# Designing a minibinder against HypA

The target is the bacterial hydrogenase maturation factor HypA: MHELSIATLVLDAVNAEANLRPAMRVSRIGVRLGDLAGVDADALTFCFEALIKNTALASAALEIERRPQRNRCSRCNREFVVVNYESACPACGESSTQFVSGDELELAFVEMEEP

The starting binder: GEEELLIDIKEAEEGFAKLLKRLEKLIKKAKGKKKKFLKLYYQIAKIFHRVFKRLIKKVENGEFNERVRKFFEKNTDVLDELAELVDEEDDDDD

Every structure and effect described here is a computed prediction, not a measurement.

1. What does E88->D do in the binder's third helix? Predicted binding stays about the same. Neither acidic side chain keeps steady contact with the target, which probably explains why shortening it matters so little. The starting design remains the running best.

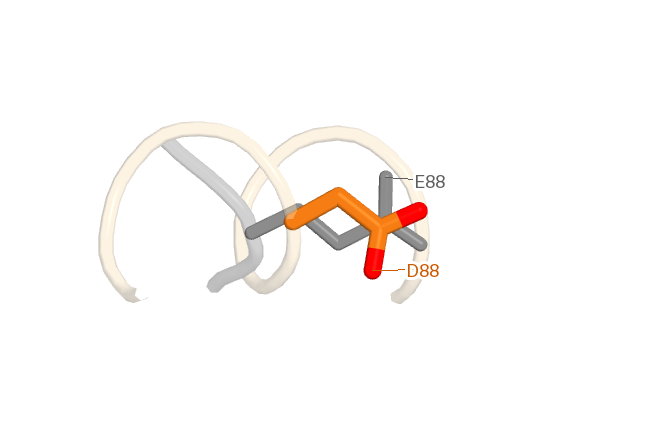
E88->D, with the old side chain gray and the new one orange; target residues are blue in the close-ups, but none is near enough to appear here. In every panel, a dashed line is a polar contact in that particular model; only those that persist from model to model count as bonds in the text.

2. How does Y41->W fare in the binder's second helix? It makes no real difference to predicted binding. Tyrosine rests against target L9, and the larger tryptophan also reaches target I6. The added contact brings no clear benefit, so Y41 stays.

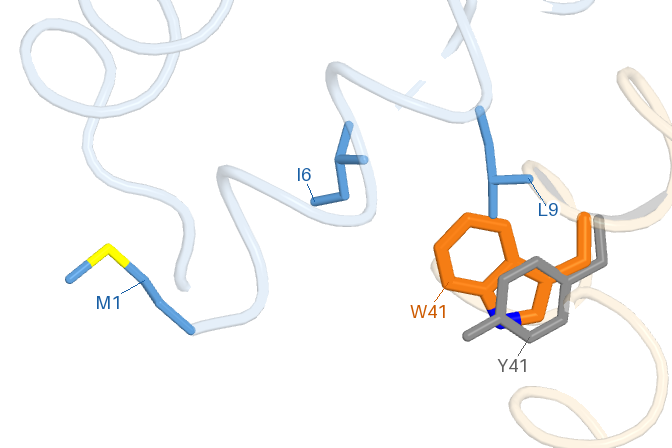
Y41->W with target M1, I6 and L9.

3. What about R50->I, further along the second helix? This variant is predicted to bind far worse and is dropped. Arginine forms a salt bridge with target E17, which the uncharged isoleucine cannot do. That loss is a likely cause, though the variant has no reliable modelled placement to inspect.

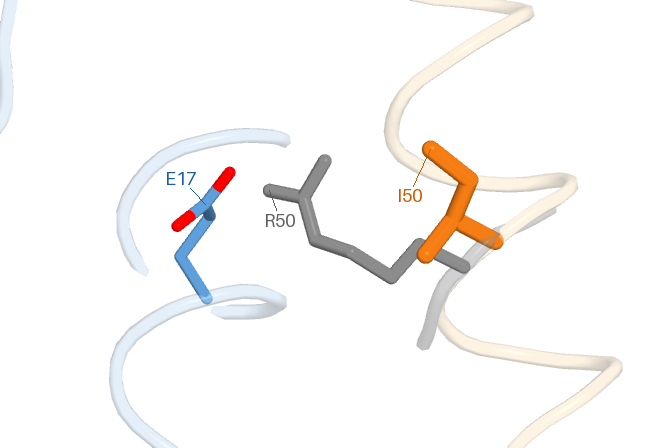
R50->I with target E17.

4. What happens when L40->F and R54->E come together in the second helix? The pair is predicted to bind far better and becomes the running best. Leucine touches target I6 and L105, while phenylalanine keeps both and adds L9 and V10, plausibly filling this hydrophobic patch more completely. At binder position 54, glutamate still lies against target L20. It gives up arginine's salt bridge to target E17, but also removes a positive charge from beside target R21. This round cannot divide the credit between the substitutions.

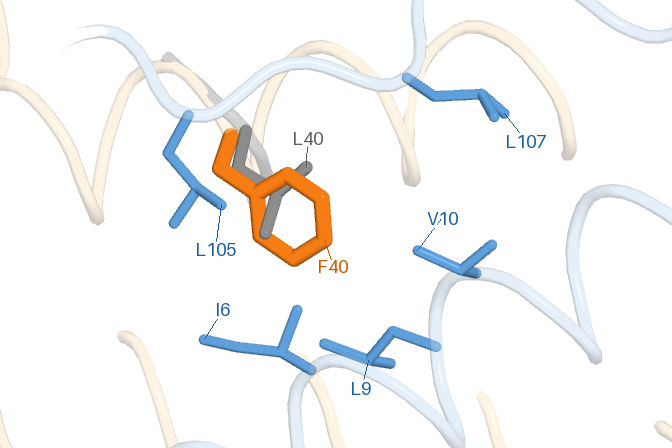
L40->F with target I6, L9, V10, L105 and L107.

5. How does the third helix take F71->D? The substitution is expected to help, and it joins the running best. Phenylalanine lies against target A16 and N19. Aspartate loses the alanine contact but stays against N19 and forms a hydrogen bond with it. A polar partner seems to suit that amide better than an aromatic ring does.

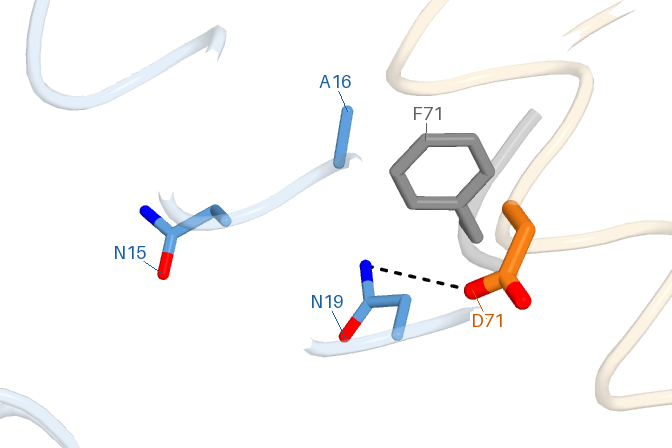
F71->D with target N15, A16 and N19.

6. What comes of combining E54->R with D71->S? Together they are expected to hurt, and neither is kept. In the running best, binder E54 now forms a salt bridge with target R21, whereas arginine retains only the contact with target L20. The short serine at binder position 71 loses the hydrogen bond to target N19 and has no steady partner. Either loss could contribute.

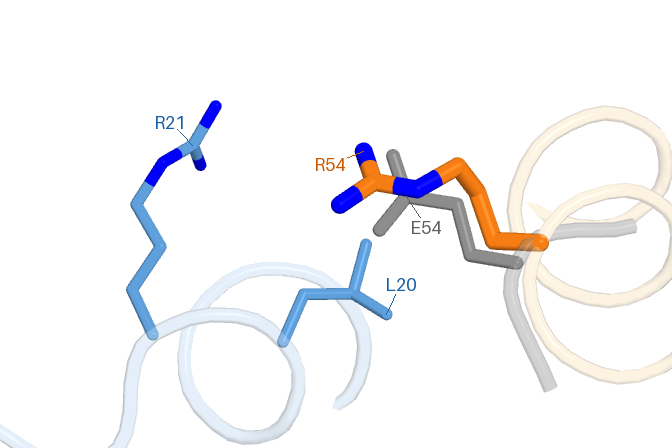
E54->R with target L20 and R21.

7. What is the effect of F40->S? The design is predicted to bind far worse, so F40 stays. Of the ring's target partners, I6, L9, V10 and L105, the small polar serine keeps only L105. The interface also rearranges: binder Q43 loses its hydrogen bond to the backbone of target L107, and a new salt bridge between binder K39 and target D103 does not make up the difference. Hydrophobic bulk appears important here.

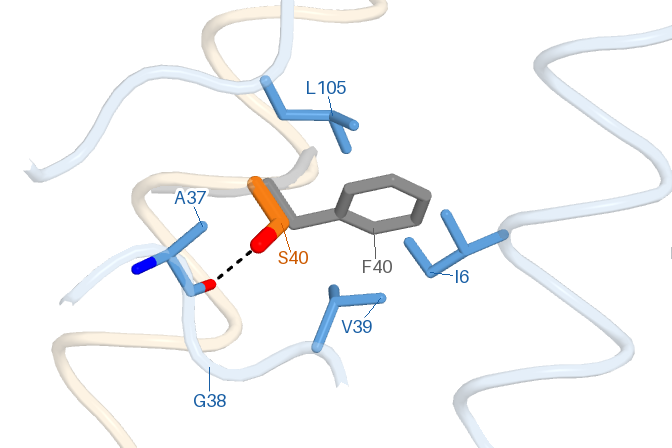
F40->S with target I6, A37, G38, V39 and L105, the old binder laid onto the new pose.

8. How does F37->Y play out in the second helix? Predicted binding is essentially unchanged, and the substitution is not adopted. Phenylalanine touches target H2, I6, V39 and L105, while tyrosine keeps only L105. The contacts do not explain why this costs so little.

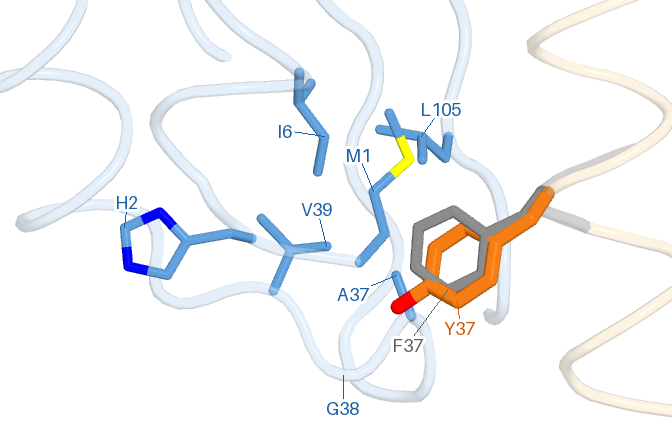
F37->Y with target M1, H2, I6, A37, G38, V39 and L105.

9. And K36->I, one residue earlier? This design is predicted to bind better and takes over as the running best. Lysine contacts target A37, D103 and L105 and donates a hydrogen bond to the A37 backbone. Isoleucine gives up that bond, keeps those neighbors and adds target L36. A branched nonpolar side chain may simply fit this largely hydrophobic spot better than a flexible charged one.

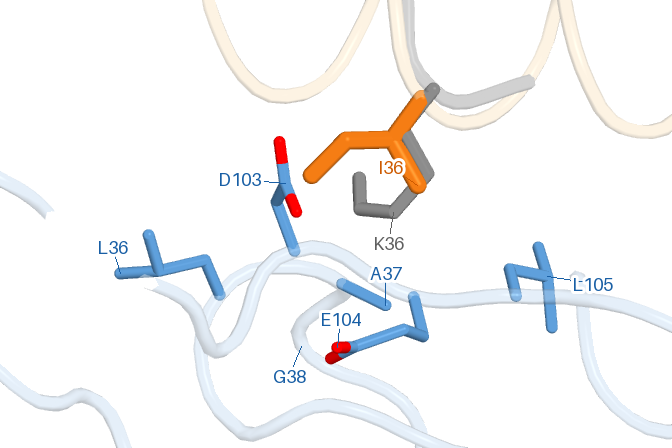
K36->I with target L36, A37, G38, D103, E104 and L105.

10. What do I44->V and F48->K do in the middle of the second helix? They are expected to hurt badly, and both are discarded. Valine preserves isoleucine's contact with target L9. Binder F48 covers target D12, A13 and A16, but lysine meets only D12, forming a salt bridge. Binder L85 also loses touch with target L9. The new charge pair may be poor compensation for lost nonpolar packing, although neither substitution is tested alone.

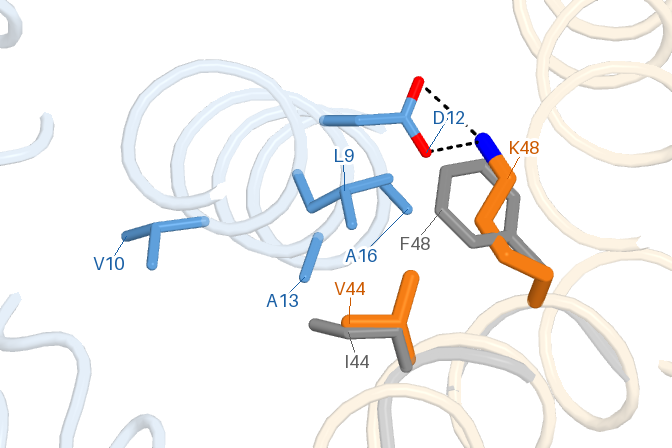
F48->K and I44->V with target L9, V10, D12, A13 and A16.

11. Where does Q43->N, also in the second helix, leave the design? It is predicted to bind about as well as before, so Q43 stays. The shorter asparagine stops packing against target L107, but still touches target E106 and hydrogen-bonds to the L107 backbone. Either amide seems able to serve this strand.

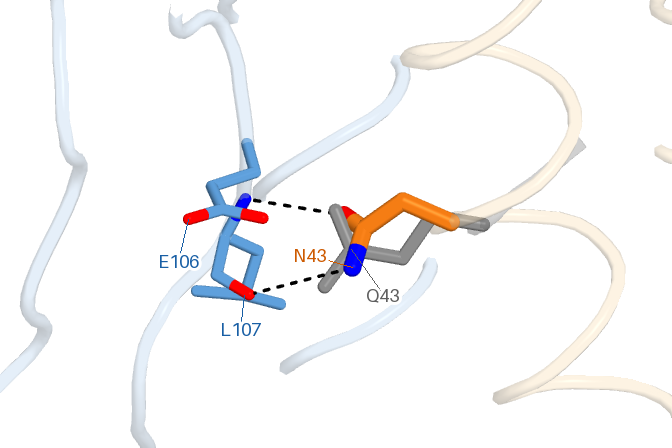
Q43->N with target E106 and L107.

12. What follows from E54->T? The expected effect is negligible, and E54 is retained. Both side chains rest against target L20, and the salt bridge to target R21 is absent from the current running best's model. A negative charge therefore seems dispensable at this binder position.

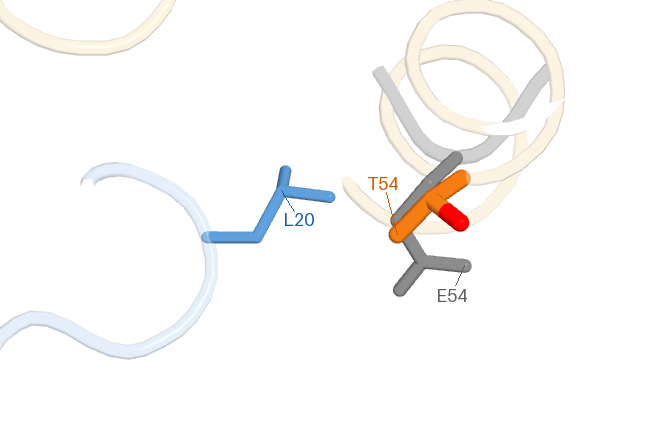
E54->T with target L20.

13. How do K33->N and F40->I fare as a pair? The variant is predicted to bind worse and is set aside. Binder position 33, in the second helix, only grazes target L36 and A37 with either side chain. Isoleucine at position 40 keeps target L105 and picks up E106, but loses I6, L9 and V10. That retreat from the target helix is the likelier cause, though it is not isolated.

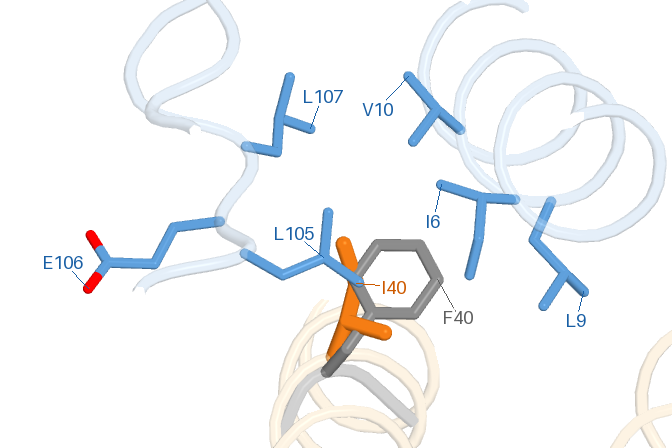
F40->I with target I6, L9, V10, L105, E106 and L107.

14. What about F40->M together with N75->I? These substitutions are expected to hurt, leaving the running best as it is. Methionine holds on to target I6, L9 and L105 but misses V10. In the binder's third helix, N75 just brushes target A16, and isoleucine makes no steady contact. A flexible chain may fill the patch less well than a ring, but the change at position 75 could also matter.

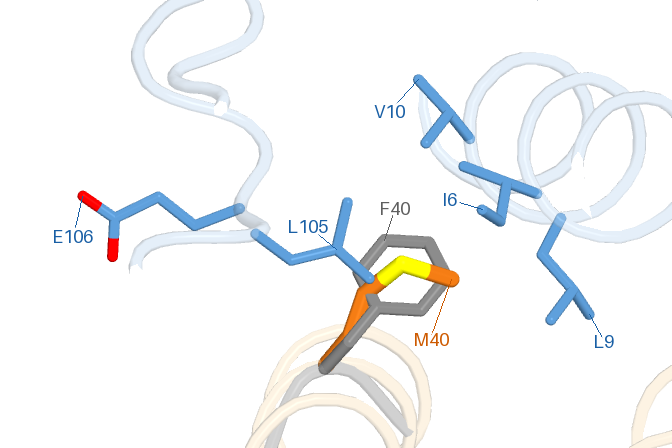
F40->M with target I6, L9, V10, L105 and E106.

15. What is the result of F40->K with K58->Q? Predicted binding is much worse, and neither is carried forward. Binder K58, in the second helix, has only a glancing contact with target L20, whereas F40 sits among target I6, L9, V10 and L105. Putting a charge in that hydrophobic patch is the more plausible problem, but the variant's pose is too uncertain to confirm it.

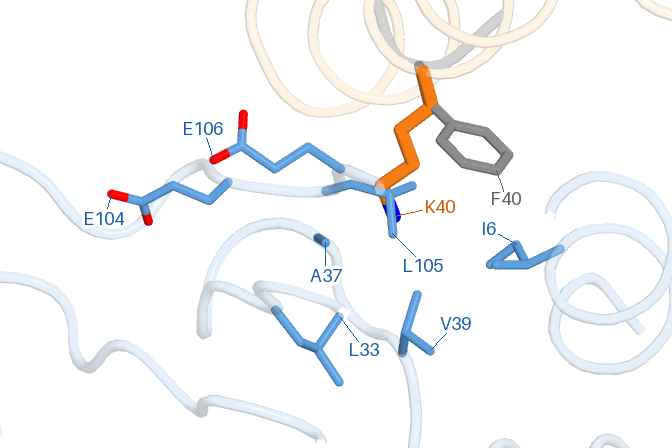
F40->K with target I6, L33, A37, V39, E104, L105 and E106, the variant laid onto the earlier design's pose.

16. What does F37->Y do now that its neighbor is I36? Predicted binding again holds about level, so F37 remains. This time tyrosine keeps the ring's contacts with target H2, I6 and L105 and adds a hydrogen bond to the backbone of target A37. The hydroxyl seems tolerated without offering a clear advantage.

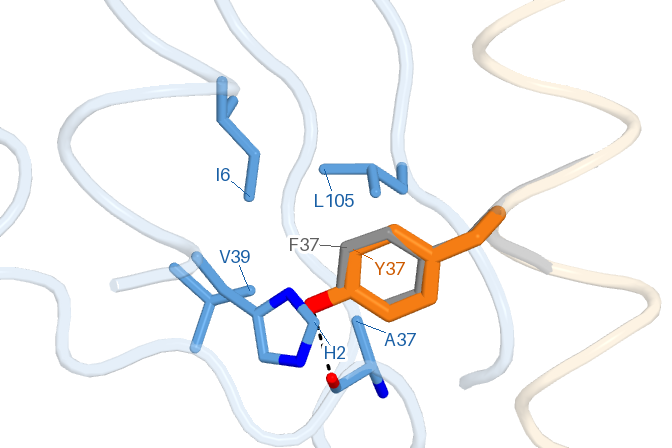
F37->Y with target H2, I6, A37, V39 and L105.

17. How does F40->R turn out? It is expected to hurt severely and is not kept. Arginine replaces the ring nestled against target I6, L9, V10 and L105, and the model can no longer place the binder with confidence. As arginine is also large, the result suggests that this site needs nonpolar character as well as size.

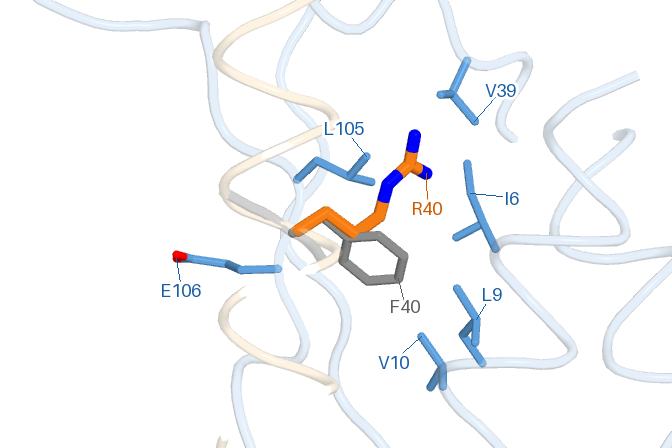
F40->R with target I6, L9, V10, V39, L105 and E106, the variant laid onto the earlier design's pose.

The overall best design comes from round 9. It carries K36->I, L40->F, R54->E and F71->D, and is predicted to bind far better than the starting binder, with a confidently modelled interface.

Its sequence: GEEELLIDIKEAEEGFAKLLKRLEKLIKKAKGKKKIFLKFYYQIAKIFHRVFKELIKKVENGEFNERVRKDFEKNTDVLDELAELVDEEDDDDD

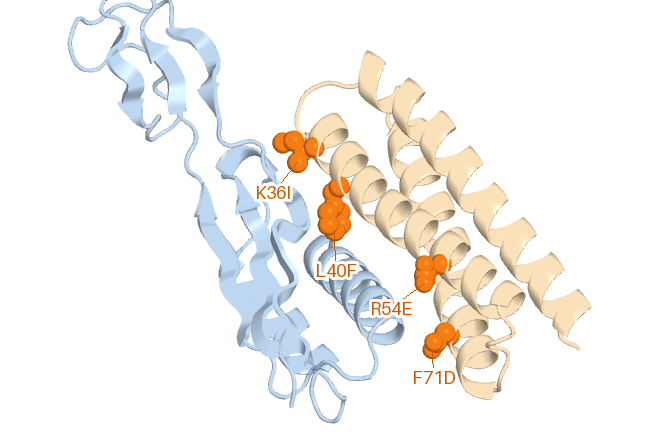
The final complex, with the target pale blue, the binder pale orange and the side chains that differ from the start as orange spheres.

What does HypA want from a binder? The predictions favor a hydrophobic core, with phenylalanine at binder position 40 spanning target I6, L9, V10 and L105. Beside it, they favor isoleucine at position 36 against target L36, A37 and L105, and accept phenylalanine or tyrosine at 37. Binder I44 and F48 extend the packing along the target helix and are best kept, though they were only changed together.

Around that core, the predictions favor matched polar partners: binder R50 for target E17, binder D71 for target N19, and an amide at binder position 43 for the backbone of target L107. Glutamate and threonine do about equally well at binder position 54.

They argue against a small polar or positively charged residue at binder position 40, and against trading R50 for isoleucine. Extra contacts alone, such as those from tryptophan at binder position 41, do not ensure better predicted binding.